The target was a DUF2247 domain-containing protein from Bacilli.

Target sequence: MKLADFRKRGLKYSWKTIYVGITQFFLTEEAISDYAVELMEKGDDSEIICDLAWQVDSNDLDQVLSDIKNSFFPNLKVEEIKQEERKLRLIHLTDLKEKNLDEKELLEEITKFYDDHDYPEEMASFIPYMPQEFASTNQDMVNRFYDFLRSEKTKLISELKGNCEQIR

Starting minibinder sequence: TKKREIKKAIRKIEKLKELQKQNEEKIEEYKKQFEKAPDGEEKEYPEYIISSREEIQKRLEKMLIKAKEKLEELEK

Predicted complex (target, then binder):
């Protein structure tokens, strides 16, 4: 996943997005320098932004993330983490849907995401190896996945509009 | 990086343990329903769910063993 994937979908990102995305394994350390360069191109010449534009050594990543948190959002709330996580998840899973995979291949990729991103409870109903309350075909699980994406897209768009009004 | 892969492996182990706990709680819940249900047809659904979830518990245990082996390999 790259910052361009957010722009393609009209989704905003910030240092919070990059922090959550890296700590939850959606993004790599390259997102830090990419965003810092973007901010410099928009006229930010502050020392911290200029320092972050250099490529981050993987050995320094924990300290760099701590410095970003302390500089830009020292009091990160659970609700904010969940909002960023849902946005990152929506981008990834929408990309999977858009690949036009067959039902079996799609469920395999969804299962890989589930295994790689902390087994989200709300996804269990369309993971083939998880317990199902009713006998389910691959088509049943893919339909639940599509319903899940539609619901998440609607909720996220509503929440983002509310946040923009708050900033004013 | 190897340090980042170690963190990912630790996080996965913790989440698998949470899933095992949640699944065991569900098994216990349905065992109580099975005990309270009249003999015959009404015991079939809770029995099916218990059997299904016990199979998932075995799968989660295998996944946890694999995750622990991967962590050991990464730490060498």
């Amino acid at each position: 996943m790259k910052l361009a994937d957010f722009r393609k979908r009209g989704l905003k990102y910030s240092w919070k997005t990059i922090y959550v995305g890296i700590t939850q394994f959606f993004l790599t350390e390259e997102a830090i320098s990419d965003y810092a360069v973007e901010l410099m191109e928009k006229g930010d010449d502050s020392e911290i932004i200029c320092d972050l534009a250099w490529q981050v050594d993987s050995n320094d990543l924990d300290q760099v993330l701590s410095d970003i948190k302390n500089s830009f959002f020292p009091n990160l709330k659970v609700e904010e983490i969940k909002q960023e996580e849902r946005k990152l998840r929506l981008i990834h899973l929408t990309d999977l849907k858009e690949k036009n995979l067959d039902e079996k291949e799609l469920l395999e990729e969804i299962t890989k995401f589930y295994d790689d991103h902390d087994y989200p409870e709300e996804m269990a109903s369309f993971i083939p190896y998880m317990p199902q309350e009713f006998a389910s075909t691959n088509q049943d699980m893919v339909n639940r996945f599509y319903d899940f994406l539609r619901s998440e897209k609607t909720k996220l768009i509503s929440e983002l509009k509310g946040n923009c009004e708050q900033i004013r | 990086t190897k340090k980042r892969e170690i963190k990912k492996a630790i996080r996965k182990i913790e989440k698998l343990k949470e899933l095992q706990k949640q699944n065991e709680e569900k098994i216990e819940e349905y065992k109580k329903q099975f005990e309270k249900a009249p003999d015959g047809e009404e015991k079939e659904y809770p029995e099916y769910i218990i059997s299904s979830r016990e199979e998932i518990q075995k799968r989660l245990e295998k996944m946890l063993i694999k995750a622990k082996e991967k962590l050991e390999e990464l730490e060498k």

All structures and binding effects described here came from computation, and none was measured.

The first mutant of the binder was T1S/R4L/R59Q. T1 had touched target S58, R59 target Y129, and R4 target I22 and F25, with backbone hydrogen bonds to I22 and L27. Under these changes, predicted affinity hardly moved, and the starting sequence remained the working design. S1 grazed the target, L4 lay against target L61 and Q59 still met Y129, so new packing may have offset the lost hydrogen bonds.

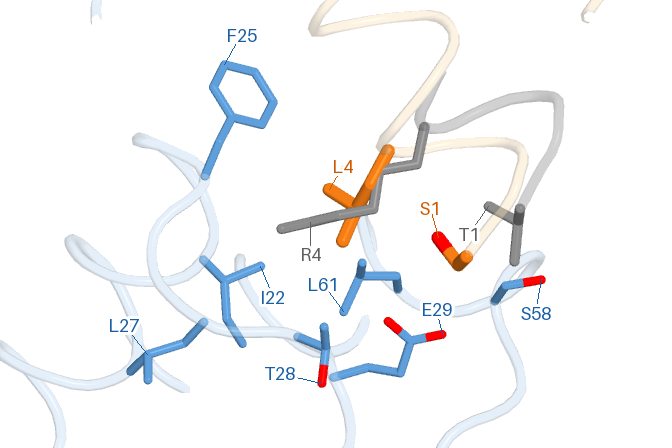
R4L and T1S near target I22, F25, S58 and L61, with old side chains gray, new ones orange and target residues blue. In every panel, a dashed line is a polar contact in that particular model; only those that persist from model to model count as bonds in the text.

R4N/M63R altered the same arginine along with a methionine that rested on target Y119. This mutant was predicted to bind less strongly and was dropped. No reliable bound structure emerged, and the effects of the two changes could not be separated.

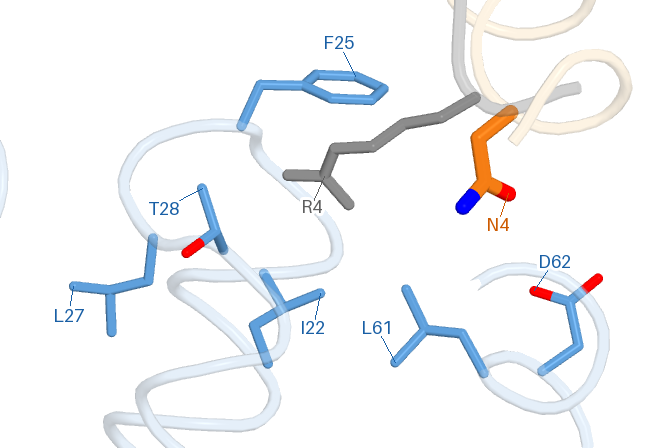
R4N near target I22, F25 and L27.

M63N changed only that methionine beside target Y119. Relative to the working design, it made a far poorer predicted binder, with no dependable placement. In these surroundings, a short polar amide perhaps could not replace methionine's nonpolar contact with the ring.

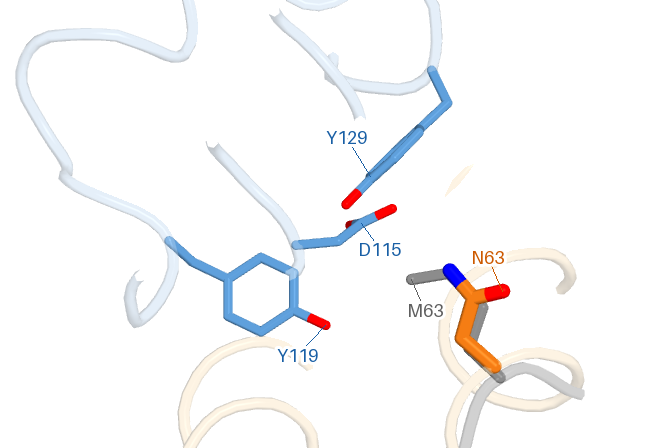
M63N near target D115, Y119 and Y129.

In K7F/L16F, the lysine had formed a salt bridge with target D62 and the leucine had touched target Y119. If these changes were made, binding would be expected to suffer severely. The complex could not be modeled with confidence. Either losing the charge pair or crowding the tyrosine might have been responsible.

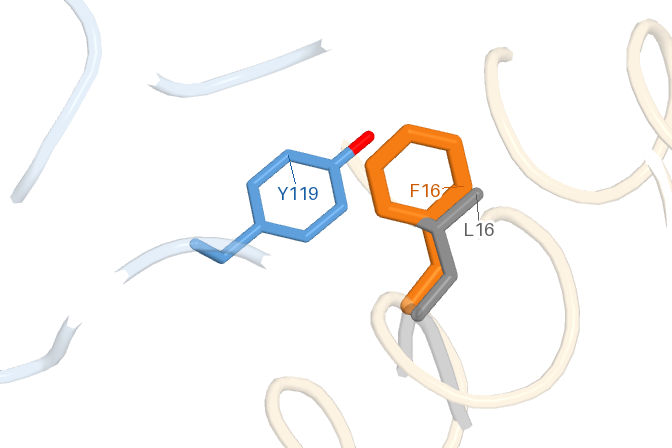
L16F beside target Y119, overlaid on the earlier design's pose.

R11F/L19T/I56M involved both helices. R11 had touched target F25 and paired with D118, L19 had met target Y119, and I56 had lain against target M130 and P131. Modeling suggested that the binder lost much of its affinity. Its position on the target became uncertain, and no single change could be blamed.

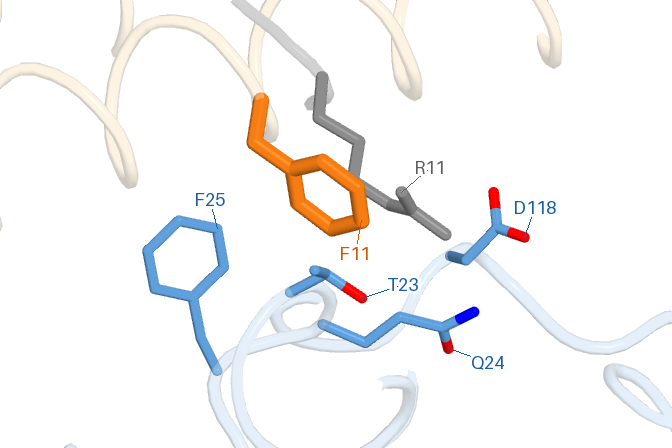
R11F near target Q24, F25 and D118.

K8R/R11I replaced two residues that contacted target F25, one of them also the partner of target D118. It left the binder much weaker in the prediction, without a trustworthy bound arrangement. Removing a charge pair or enlarging the lysine could have contributed.

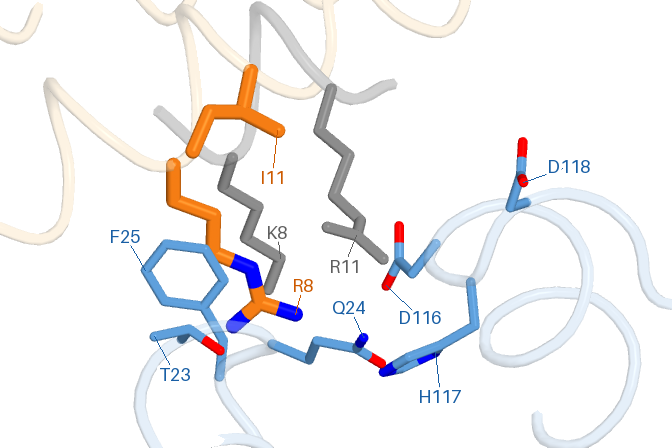
R11I and K8R near target F25, D116 and D118.

R4L was next tested alone, replacing the arginine that reached target I22, F25 and L27. Under this change, computed affinity fell sharply, and no convincing complex formed. Leucine cannot make arginine's side-chain hydrogen bonds, yet the first mutant had tolerated it, so its effect apparently depended on the rest of the binder.

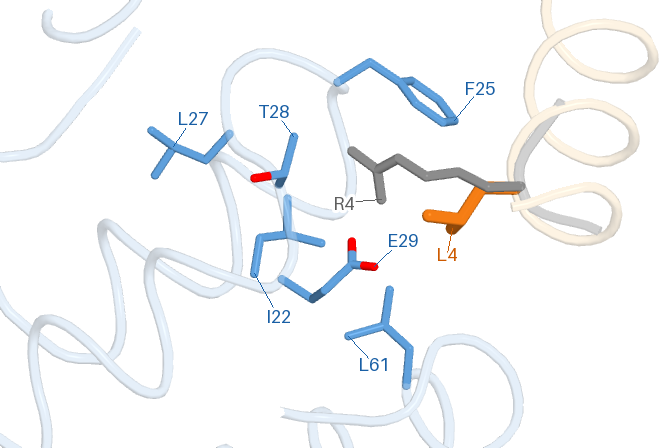
R4L near target I22, F25 and L27, superimposed on the earlier design's pose.

T1E/L19R put charges at positions that had touched target S58 and Y119, respectively. The mutant was predicted to bind far less strongly, and the starting sequence still stood. The binding geometry was unresolved, although arginine may have suited the aromatic contact less well than leucine.

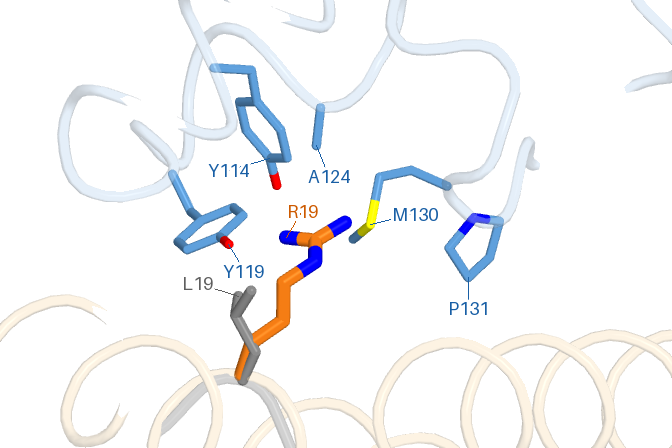
L19R near target Y114, Y119 and M130, laid over the earlier design's pose.

R53H changed a second-helix residue that lay against target P131. Relative to the working design, it made a far better predicted binder and was carried forward. Histidine kept the proline contact, while binder S52 also reached P131 and binder Y48 hydrogen-bonded to the target Q132 backbone. Binder R11 gained target Q24, and T1 lost its hold on target S58. A compact ring in place of a long, charged chain probably let the helix settle against this loop.

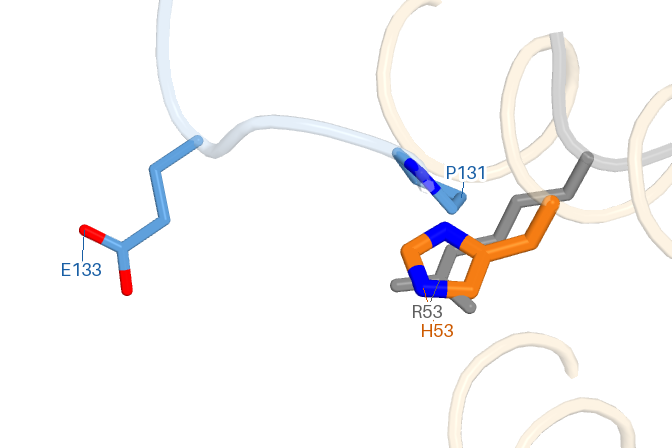
R53H beside target P131 and E133.

Y45H/I49N lay further along the same loop. Binder Y45 had packed against target E133 and F134 and hydrogen-bonded to the E133 backbone, whereas I49 only brushed target Q132 and E133. If the pair were introduced, binding would be expected to weaken, so it was not kept. Neither new residue held a steady contact, suggesting that smaller, more polar side chains covered the loop poorly.

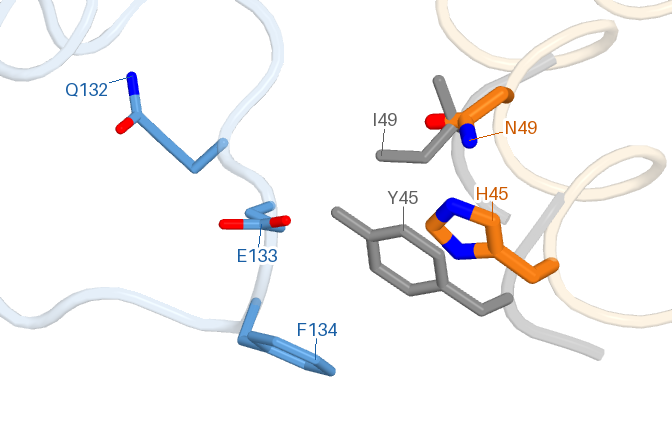
Y45H and I49N near target Q132, E133 and F134.

In R11F/L16I/I56R, R11 had contacted target Q24, F25 and D118, L16 target Y119, and I56 target Y129, M130 and P131. Modeling suggested a large loss of affinity, with no credible docking. A long, charged arginine may have fitted badly against the largely nonpolar loop, but the other changes could also have mattered.

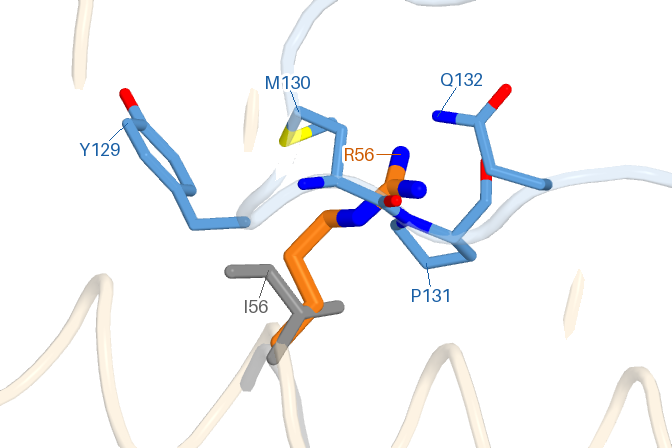
I56R near target Y129, M130 and P131, placed on the earlier design's pose.

T1S/I56T changed that isoleucine on the loop, together with a threonine that just reached target S58. It left the binder stronger in the prediction and became the working design. S1 remained peripheral, but T56 hydrogen-bonded to the target Y129 backbone while still touching M130 and P131. Binder K12 and Y48 gained contacts with target Y119 and F134, respectively, although the salt bridge from binder K7 to target D62 was among the contacts lost. Threonine, branched like isoleucine but carrying a hydroxyl, was the likelier contributor, though it was not tested alone.

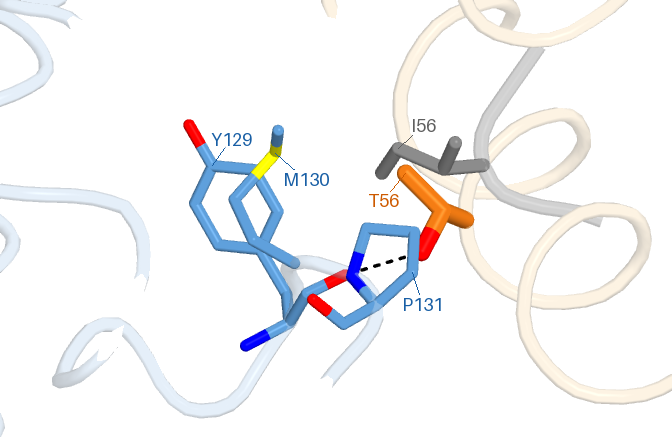
I56T beside target Y129, M130 and P131.

L60W enlarged a residue that had scarcely reached target Y129. Under this change, predicted affinity stayed about level, and the working design was retained. Tryptophan packed against target Y129 and M130 and hydrogen-bonded to Y129, while binder K3 and K7 paired with target D62. Binder K12 and Y48 lost contacts, however, which may have canceled the gains.

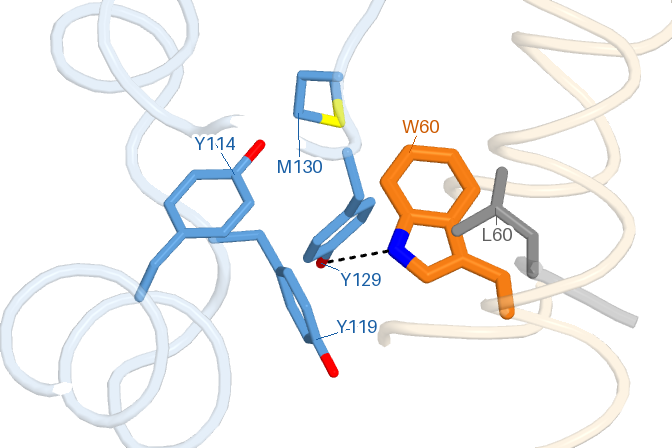
L60W near target Y119, Y129 and M130.

L16I/H53F altered residues resting on target Y119 and P131, respectively. The mutant was predicted to bind about as strongly and was not adopted. Both contacts persisted, suggesting that one position accepted a leucine isomer and the other a different flat ring.

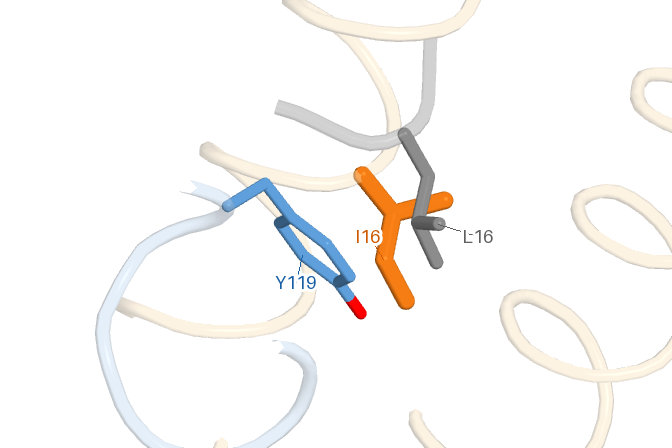
L16I beside target Y119.

R4L/L60W/M63N combined three changes already tried singly. R4 had contacted target I22 and F25, L60 had grazed target Y129, and M63 had lain on target Y119 and Y129. Relative to the working design, the mutant was a better predicted binder, and all three changes were kept. L4 packed against target T23 and F25. W60 touched target Y119, Y129 and M130 and hydrogen-bonded to Y129, while N63 hydrogen-bonded to target D115 and Y119.

Tryptophan may have taken over methionine's packing role, freeing the position one helical turn away for polar bonding. However, R4L and M63N had been tested alone only in the starting sequence, so the intervening changes might also explain the reversal.

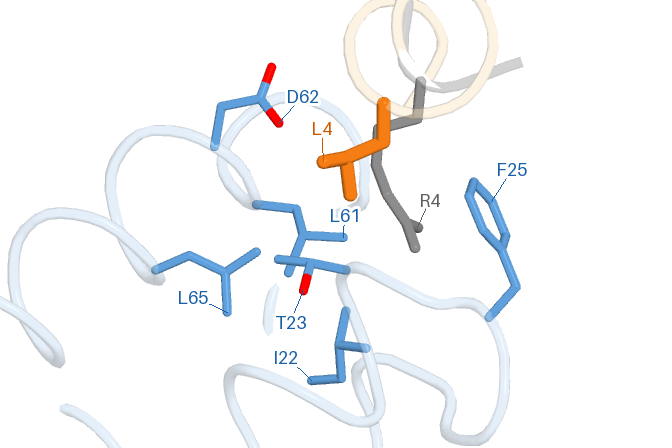
R4L near target I22, T23 and F25.

In R11V/R59K, R11 had touched target D118, and R59 had rested on target Y129 and formed a salt bridge with D115. If these changes were made, binding would be expected to stay much the same, so they were left out. V11 barely reached D118, and K59 kept the tyrosine contact without the salt bridge. Neither arginine appeared essential in this design.

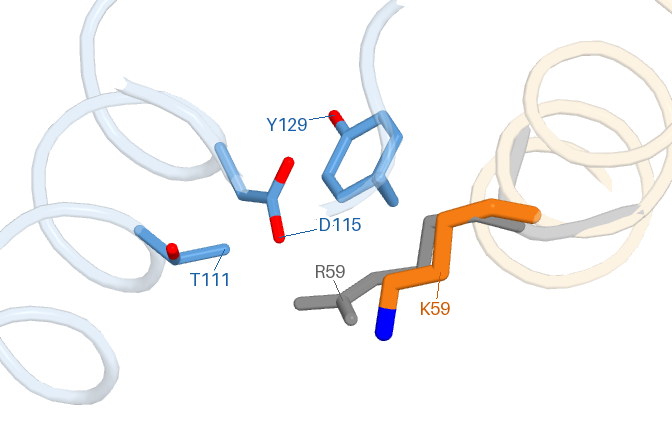
R59K near target T111, D115 and Y129.

K3F replaced a lysine lying against target D62. Modeling suggested that the binder retained its affinity, and the working design was unchanged. Phenylalanine touched the same aspartate, implying that a positive charge there mattered little.

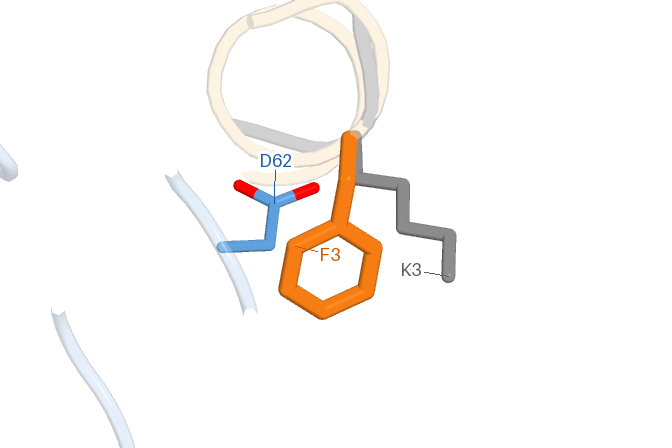
K3F beside target D62.

The best design overall carried T1S/R4L/R53H/I56T/L60W/M63N. It had a confidently modeled interface and was predicted to bind far better than the starting sequence.

Final sequence: SKKLEIKKAIRKIEKLKELQKQNEEKIEEYKKQFEKAPDGEEKEYPEYIISSHEETQKRWEKNLIKAKEKLEELEK

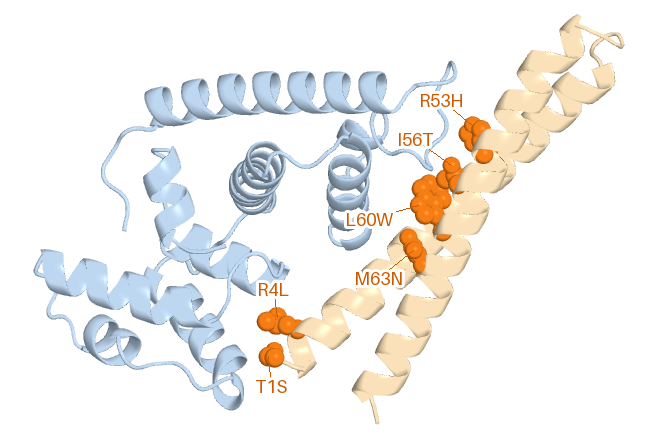
The final complex, with the target pale blue, the binder pale orange and side chains differing from the start as orange spheres.

The predictions favored a binder that covered target Y119 and the loop from Y129 to A135. On the first helix, L16 and L19 supplied aliphatic packing against Y119. On the second, the preferred set was a ring at position 53 against target P131, threonine at 56 to bond with the loop backbone, and tyrosines at 45 and 48 to contact target F134 and the nearby backbone. Tryptophan at 60 and asparagine at 63 were favored in combination, alongside leucine at 4 near target F25. Binder positions 3, 11 and 59 allowed some variation in the later design.

The predictions argued against making the asparagine or leucine change alone in the starting sequence. They also disfavored smaller polar residues at 45 and 49 together. Mutants with phenylalanine at 11 or 16, polar residues at 19, or long side chains at 56 all fared poorly, although each carried other changes that could have shared the blame.